Student: The target is the quinol monooxygenase YgiN.

Target sequence: MYGLIGKFRAVPGQRDALVAILLEDVSAMPGCLSYVVAQDPGDADALWVTEVWDSRASHQASLSLPQVKDAIARAMPLIAGLDQHIETVPAGGYGIRAPG

Starting nanobody: QVQLVESGGGLVQPGGSLRLSCVASGFIDLYTILLDMGWFRQAPGKEREGLSRITSGAGATTSYSDSVKGRFTISRDNAKNTVYLQMNSLKPEDTAVYYCARSKRPNTSDWDFDYWGQGTQVTVSS

Here is the predicted structure of the unmutated complex.
Amino acid sequence: MYGLIGKFRAVPGQRDALVAILLEDVSAMPGCLSYVVAQDPGDADALWVTEVWDSRASHQASLSLPQVKDAIARAMPLIAGLDQHIETVPAGGYGIRAPG
Amino acid sequence: QVQLVESGGGLVQPGGSLRLSCVASGFIDLYTILLDMGWFRQAPGKEREGLSRITSGAGATTSYSDSVKGRFTISRDNAKNTVYLQMNSLKPEDTAVYYCARSKRPNTSDWDFDYWGQGTQVTVSS
């Protein structure tokens, strides 16, 4: 499994719009086992994304999907910056789809 | 794999100008497109020197080393995945191989870059 954890800083006032874009079509990504978008309770402009993929290759292949490219293009003007970018090797968990 | 390809180097007279380009290709995701980009140079027999860096996202910020501040300008076109270095008032001491680089982590406060291009030669001579 291949994991990604990111903390994004939205343009002030745009966090809800950014969250909505990131949650579009998340169920249509082959090899994605979990995809969670969360607001930061201590910072009104910050949000977190936690991703679990069956492989690095499946994540890389998702970047060619038209809906993913479109979401990235629409998200970019709403993002002021990236605060954290962490790669992980998930060992498992509850609520993660079985690798397949 | 991300690949960084520099272009725009060459021979120029003192006081002249050059514009370097760095095109990023390969896997472009929301995390990697938001990492810092920078320019470095290395003259023969010297250590690699950080020149300039730029953040991404709305309201990008820039920083410069003292050796190039006021003469060099970094800029970025996220739609083309391209970073530029406008070099003005070039001097013979600017002669070096110029490298584009991408930071390892976001918001780095030092020159901690780990993905490098092949470099482009800039020669400033009369």

Tutor: All the structures and effects we discuss are computed predictions, plausible but not confirmed by measurement.

Student: Numbering each chain sequentially, what does Ser56Gly in the nanobody's CDR2 do?

Tutor: It is predicted to be beneficial, and joins the parent sequence, the running best on which each mutant is built. Serine only grazes target Ala80, while glycine grazes Ala80 and Gly81. Such faint contacts explain little, but a smaller, more flexible residue may help the loop settle beside that strand.

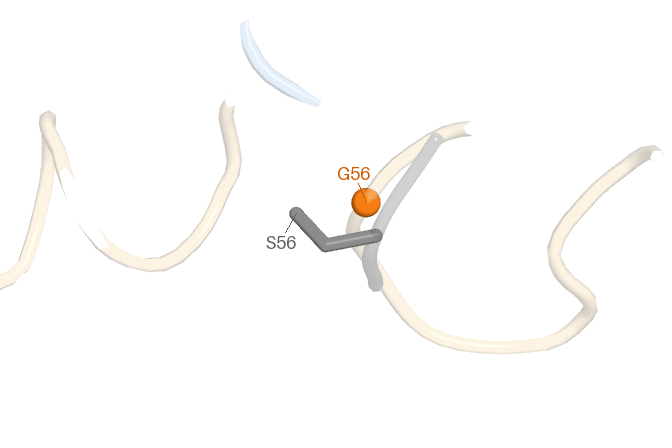
Ser56Gly, with no target residue near enough to draw; close-ups show the old side chain in gray, the new in orange and target residues in blue. Dashes in these pictures mark polar contacts in a single prediction; the description keeps to bonds found in a majority of the models.

Student: What about Ala58Val in the same loop?

Tutor: The modelled interaction gets stronger, so valine is kept. Both residues form a backbone hydrogen bond with target Ile79, but valine also rests against Val11, Pro77 and Ile79. Its branched side chain probably covers a nonpolar patch that alanine cannot reach.

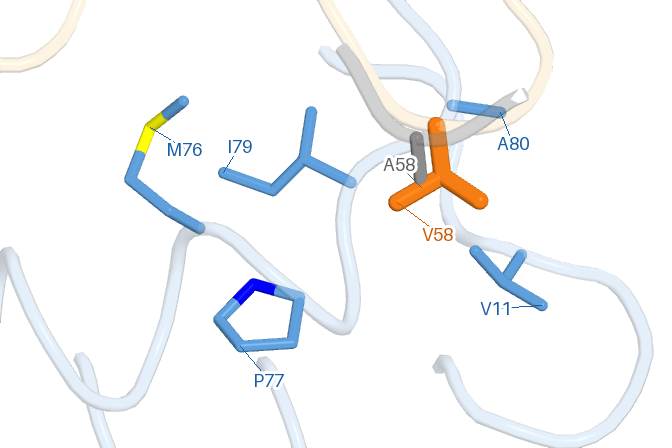
Ala58Val with target Val11, Met76, Pro77, Ile79 and Ala80.

Student: And Ile33Leu, in CDR1?

Tutor: It is predicted to be neutral, and isoleucine stays. Either isomer leans on target Met76, whose flexible side chain can presumably accommodate both shapes.

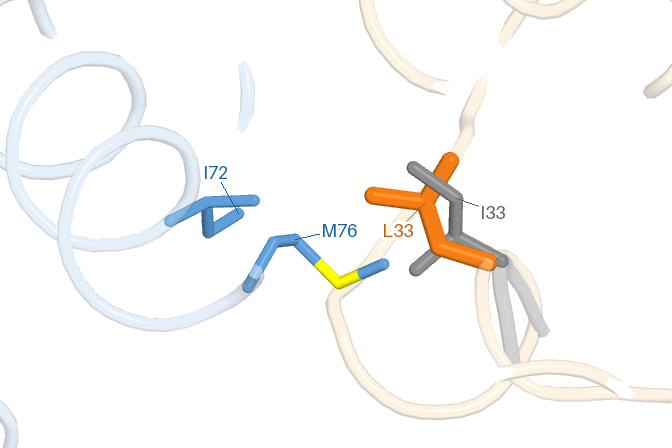
Ile33Leu beside target Ile72 and Met76.

Student: How does Asp112Glu in CDR3 fare?

Tutor: The predicted effect is negligible, so the parent sequence stands. Neither acidic residue makes lasting contact with the target. Elsewhere, binder Leu30 picks up target Ala75, while binder Asn107 loses its hydrogen bond to the backbone of target Leu82.

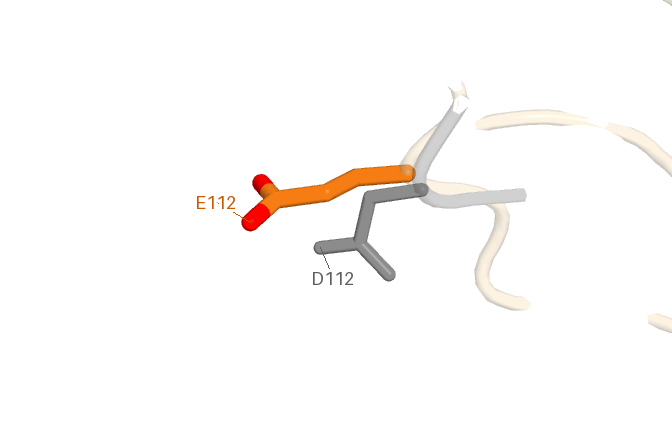
Asp112Glu, with no target residue close enough to show.

Student: What happens with Val58Trp?

Tutor: That swap is predicted to destabilize the complex, and valine remains. Tryptophan preserves the backbone bond to target Ile79 and the contact with Val11, but no longer nestles against Pro77 and Ile79. The patch seems to suit something larger than alanine yet more compact than an indole ring.

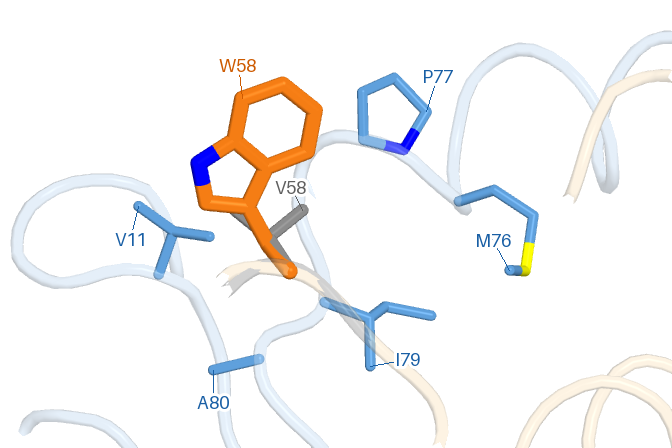
Val58Trp with target Val11, Met76, Pro77, Ile79 and Ala80.

Student: And the double mutant Tyr31Asn + Val58Leu?

Tutor: It is predicted to be strongly deleterious, and neither swap is kept. In CDR1, Tyr31 lies against target Leu4, Gly6, Phe8, Glu51, Leu82 and His85, and hydrogen-bonds to Glu51. Asparagine retains only His85. Leu58 keeps target Pro77 and the backbone bond to Ile79, but gives up packing against Val11 and Ile79, while binder Leu35 gains target His85. Leaving a largely hydrophobic pocket unfilled is a likely cause, though the swaps cannot be judged separately.

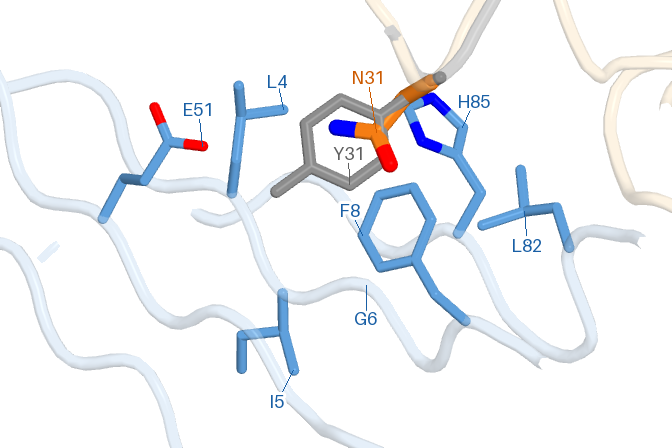
Tyr31Asn among target Leu4, Gly6, Phe8, Glu51, Leu82 and His85.

Student: What does Ile33Phe do?

Tutor: Its predicted effect is negative, so it is dropped. Phenylalanine meets target Met76 just as isoleucine does, so the contacts don't explain the difference. Since leucine is tolerated, the rigid ring may simply be too bulky.

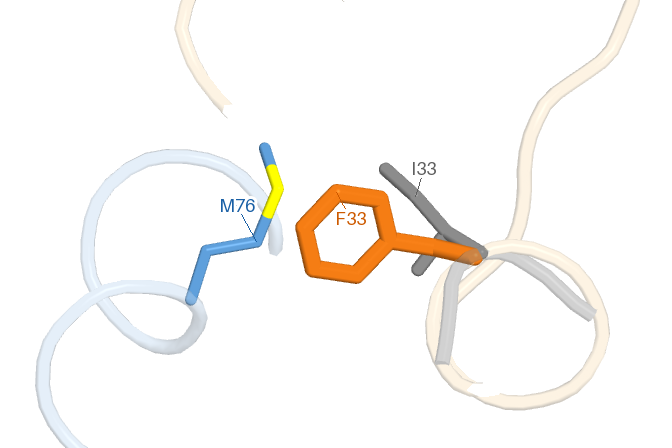
Ile33Phe next to target Met76.

Student: How about Ile28Leu + Gly59Gln?

Tutor: The pair is predicted to stabilize the complex, and both enter the parent sequence. In CDR1, Ile28 brushes target Leu63, and leucine brushes Ile72 as well. In CDR2, Gly59 has no persistent partner, whereas glutamine sits against target Ala80 and forms a backbone hydrogen bond with it. Binder Val58 also bonds to the Ala80 backbone, though it stops packing against Val11 and Ile79, and binder Leu35 gains target Leu82 and His85. Better backbone pairing along the target strand may be the reason, but neither swap can take sole credit.

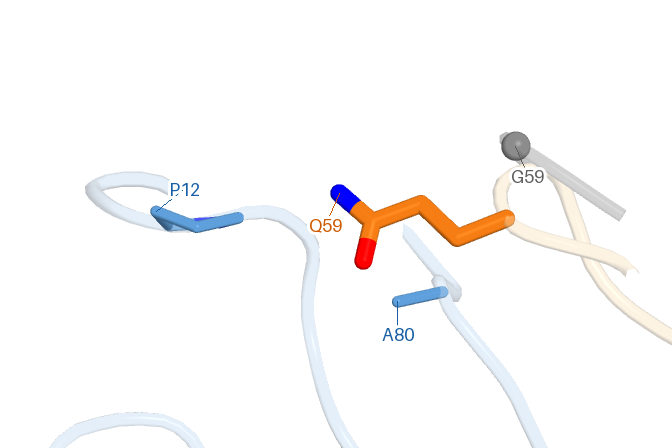
Gly59Gln with target Pro12 and Ala80.

Student: What comes of Phe27Thr + Tyr31Met, both in CDR1?

Tutor: The modelled interaction is about as strong as before, so neither is adopted. Phe27 only skims target Leu63, while threonine contacts it more fully and adds a hydrogen bond from its backbone to Gln60. Methionine loses target Glu51 but keeps tyrosine's other partners and adds Ile5 and Val49. Binder Lys104 and Pro106 engage target His85, and binder Leu35 lets go of Leu82. Hydrophobic filling may matter more here than the bond to Glu51, although Thr27 could be masking a cost.

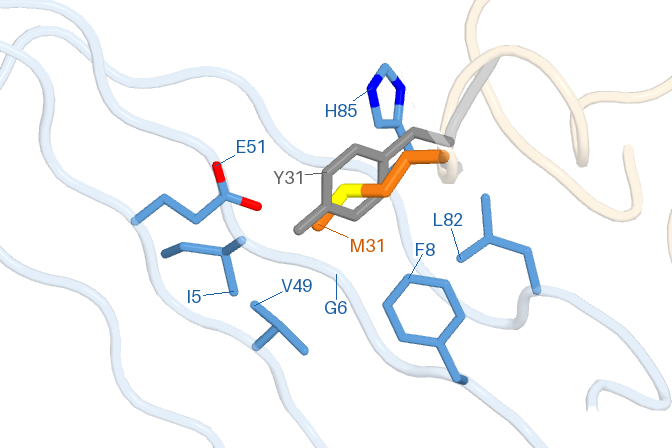
Tyr31Met among target Ile5, Gly6, Phe8, Val49, Glu51, Leu82 and His85.

Student: And Pro106Lys, in CDR3?

Tutor: This mutant is predicted to be deleterious, and proline stays. Both residues lie along target Leu82, Asp83 and Gln84. Lysine gains a hydrogen bond to the Leu82 backbone, but binder Asn107 loses its own. Proline's ring may hold the loop in a shape that suits this strand.

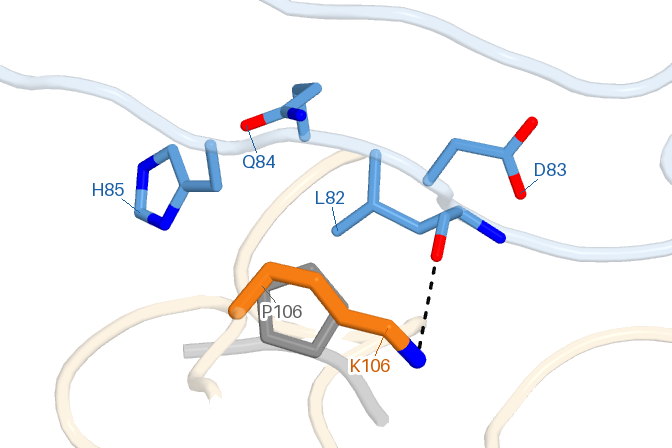
Pro106Lys alongside target Leu82, Asp83, Gln84 and His85.

Student: What does Ile33Leu do in the current parent sequence?

Tutor: It is again predicted to be neutral and is left out. Target Met76 remains the partner for either side chain.

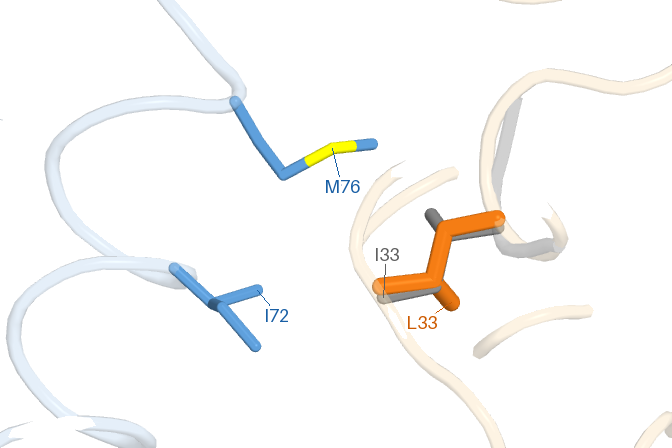
Ile33Leu with target Ile72 and Met76.

Student: How does Pro106Leu compare with the parent sequence?

Tutor: The modelled interaction gets weaker, so proline is retained. Leucine keeps target Leu82, Asp83 and Gln84 and reaches His85, but target Leu82 loses its contact with binder Leu35 and its bond to binder Asn107. That bond also disappears in the neutral Asp112Glu mutant, so it is unlikely to be the whole story. With charged and hydrophobic replacements both falling short, proline's rigidity is a plausible explanation.

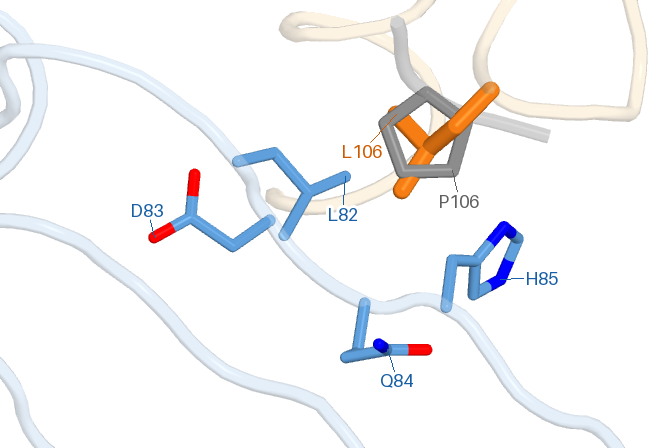
Pro106Leu beside target Leu82, Asp83, Gln84 and His85.

Student: What about Ile33Leu + Gln59Asp?

Tutor: Together they are predicted to make little difference, and the parent sequence is unchanged. Leu33 still meets target Met76, and aspartate preserves both the packing and the backbone bond with target Ala80. A bond between backbones needs no particular side chain, which may explain the tolerance.

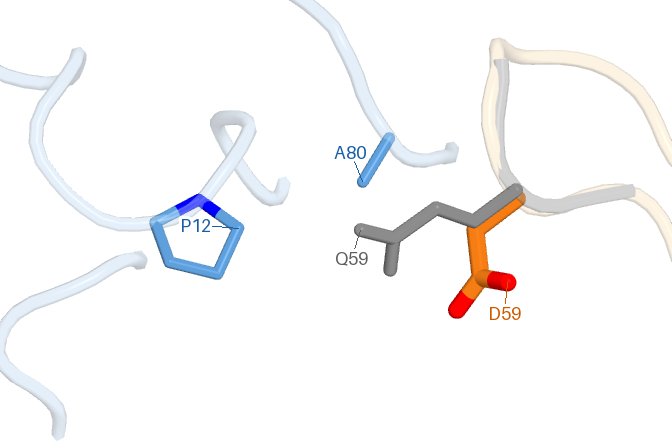
Gln59Asp near target Pro12 and Ala80.

Student: And Leu35Arg, in CDR1?

Tutor: The predicted effect is neutral, so leucine stays. Leucine touches target Leu82 and His85, whereas arginine keeps only His85 and adds a hydrogen bond to it. Binder Pro106 also gains His85, and binder Asn107 shifts its bond from the target's Leu82 backbone to Asp83. The gains and losses appear to cancel.

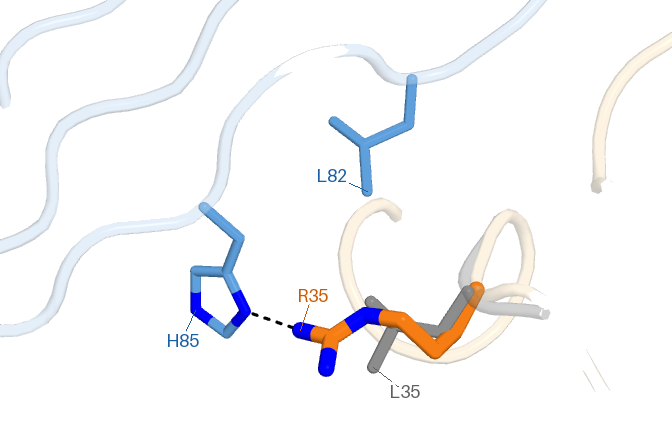
Leu35Arg with target Leu82 and His85.

Student: What is the effect of Gly56Arg?

Tutor: It is predicted to destabilize the complex, and glycine remains. Light contact with target Ala80 and Gly81 gives way to light contact with Met76. Binder Val58 regains packing with target Val11 and Ile79 but loses its backbone bond to Ala80. Binder Leu35 leaves target Leu82 and His85, while binder Pro106 picks up His85. Glycine outperforms both serine and arginine, suggesting that a side chain here hinders the loop's fit.

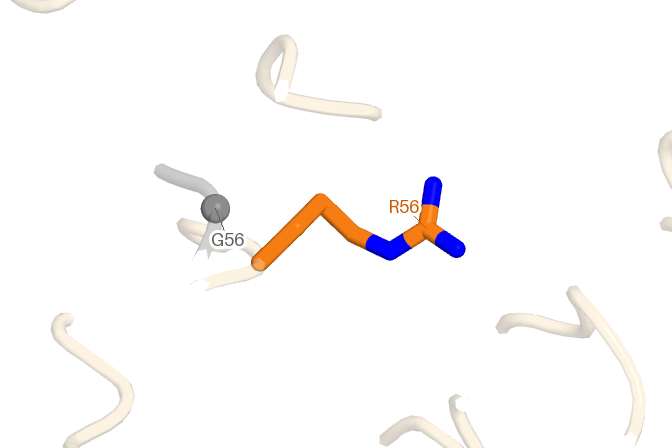
Gly56Arg, with no target residue within drawing range.

Student: How does Leu30Ile in CDR1 turn out?

Tutor: The modelled interaction holds steady, and leucine is kept. Both isomers fit against target Phe8, Ile72, Met76 and Ile79, although the binder's framework Asn78 loses contact with Met76. This hydrophobic cluster seems to accept either branching pattern.

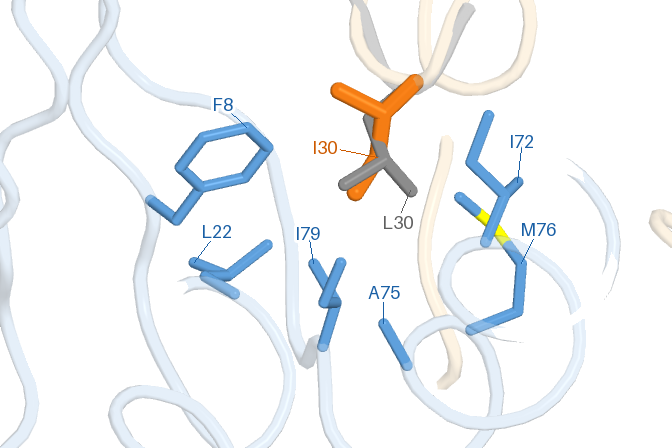
Leu30Ile among target Phe8, Leu22, Ile72, Ala75, Met76 and Ile79.

Student: Which variant ranks highest overall?

Tutor: The one carrying Ile28Leu + Ser56Gly + Ala58Val + Gly59Gln. It is predicted to be far better than the start, with a confidently modelled interface.

Final nanobody: QVQLVESGGGLVQPGGSLRLSCVASGFLDLYTILLDMGWFRQAPGKEREGLSRITGGVQATTSYSDSVKGRFTISRDNAKNTVYLQMNSLKPEDTAVYYCARSKRPNTSDWDFDYWGQGTQVTVSS

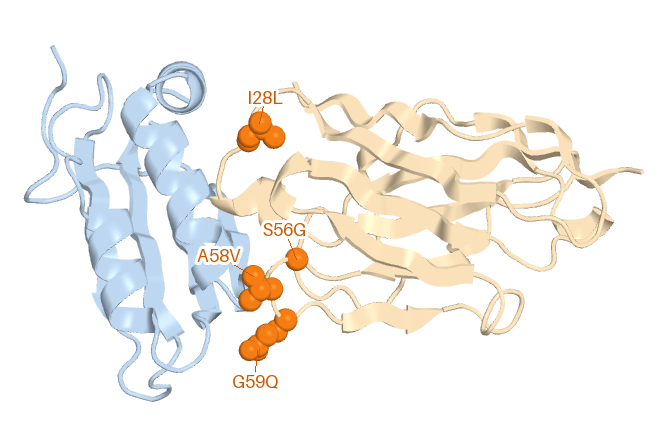
The final complex, with the target in pale blue, the binder in pale orange and side chains that differ from the start as orange spheres.

Student: So what does this target want from a binder?

Tutor: The predictions favor a hydrophobic CDR1 supported by hydrogen bonds to the target's backbone. Aliphatic residues at binder positions 30, 33 and 34 together cover target Phe8, Met76 and Ile79, while binder Asp29 meets His59 and Leu63. Position 31 suits a large side chain that fills the pocket around target Leu4, Phe8 and Leu82: tyrosine, or perhaps methionine, seen only alongside Thr27. Position 35 accepts leucine or arginine against target His85.

In CDR2, they favor glycine at 56, a compact valine at 58, and backbone pairing of 58 and 59 with target Ile79 and Ala80. In CDR3, they favor proline at 106, lying along target Leu82 to Gln84. They argue against bulky aromatics at 33 or 58, arginine at 56, lysine or leucine at 106 and, probably, a short polar residue at 31.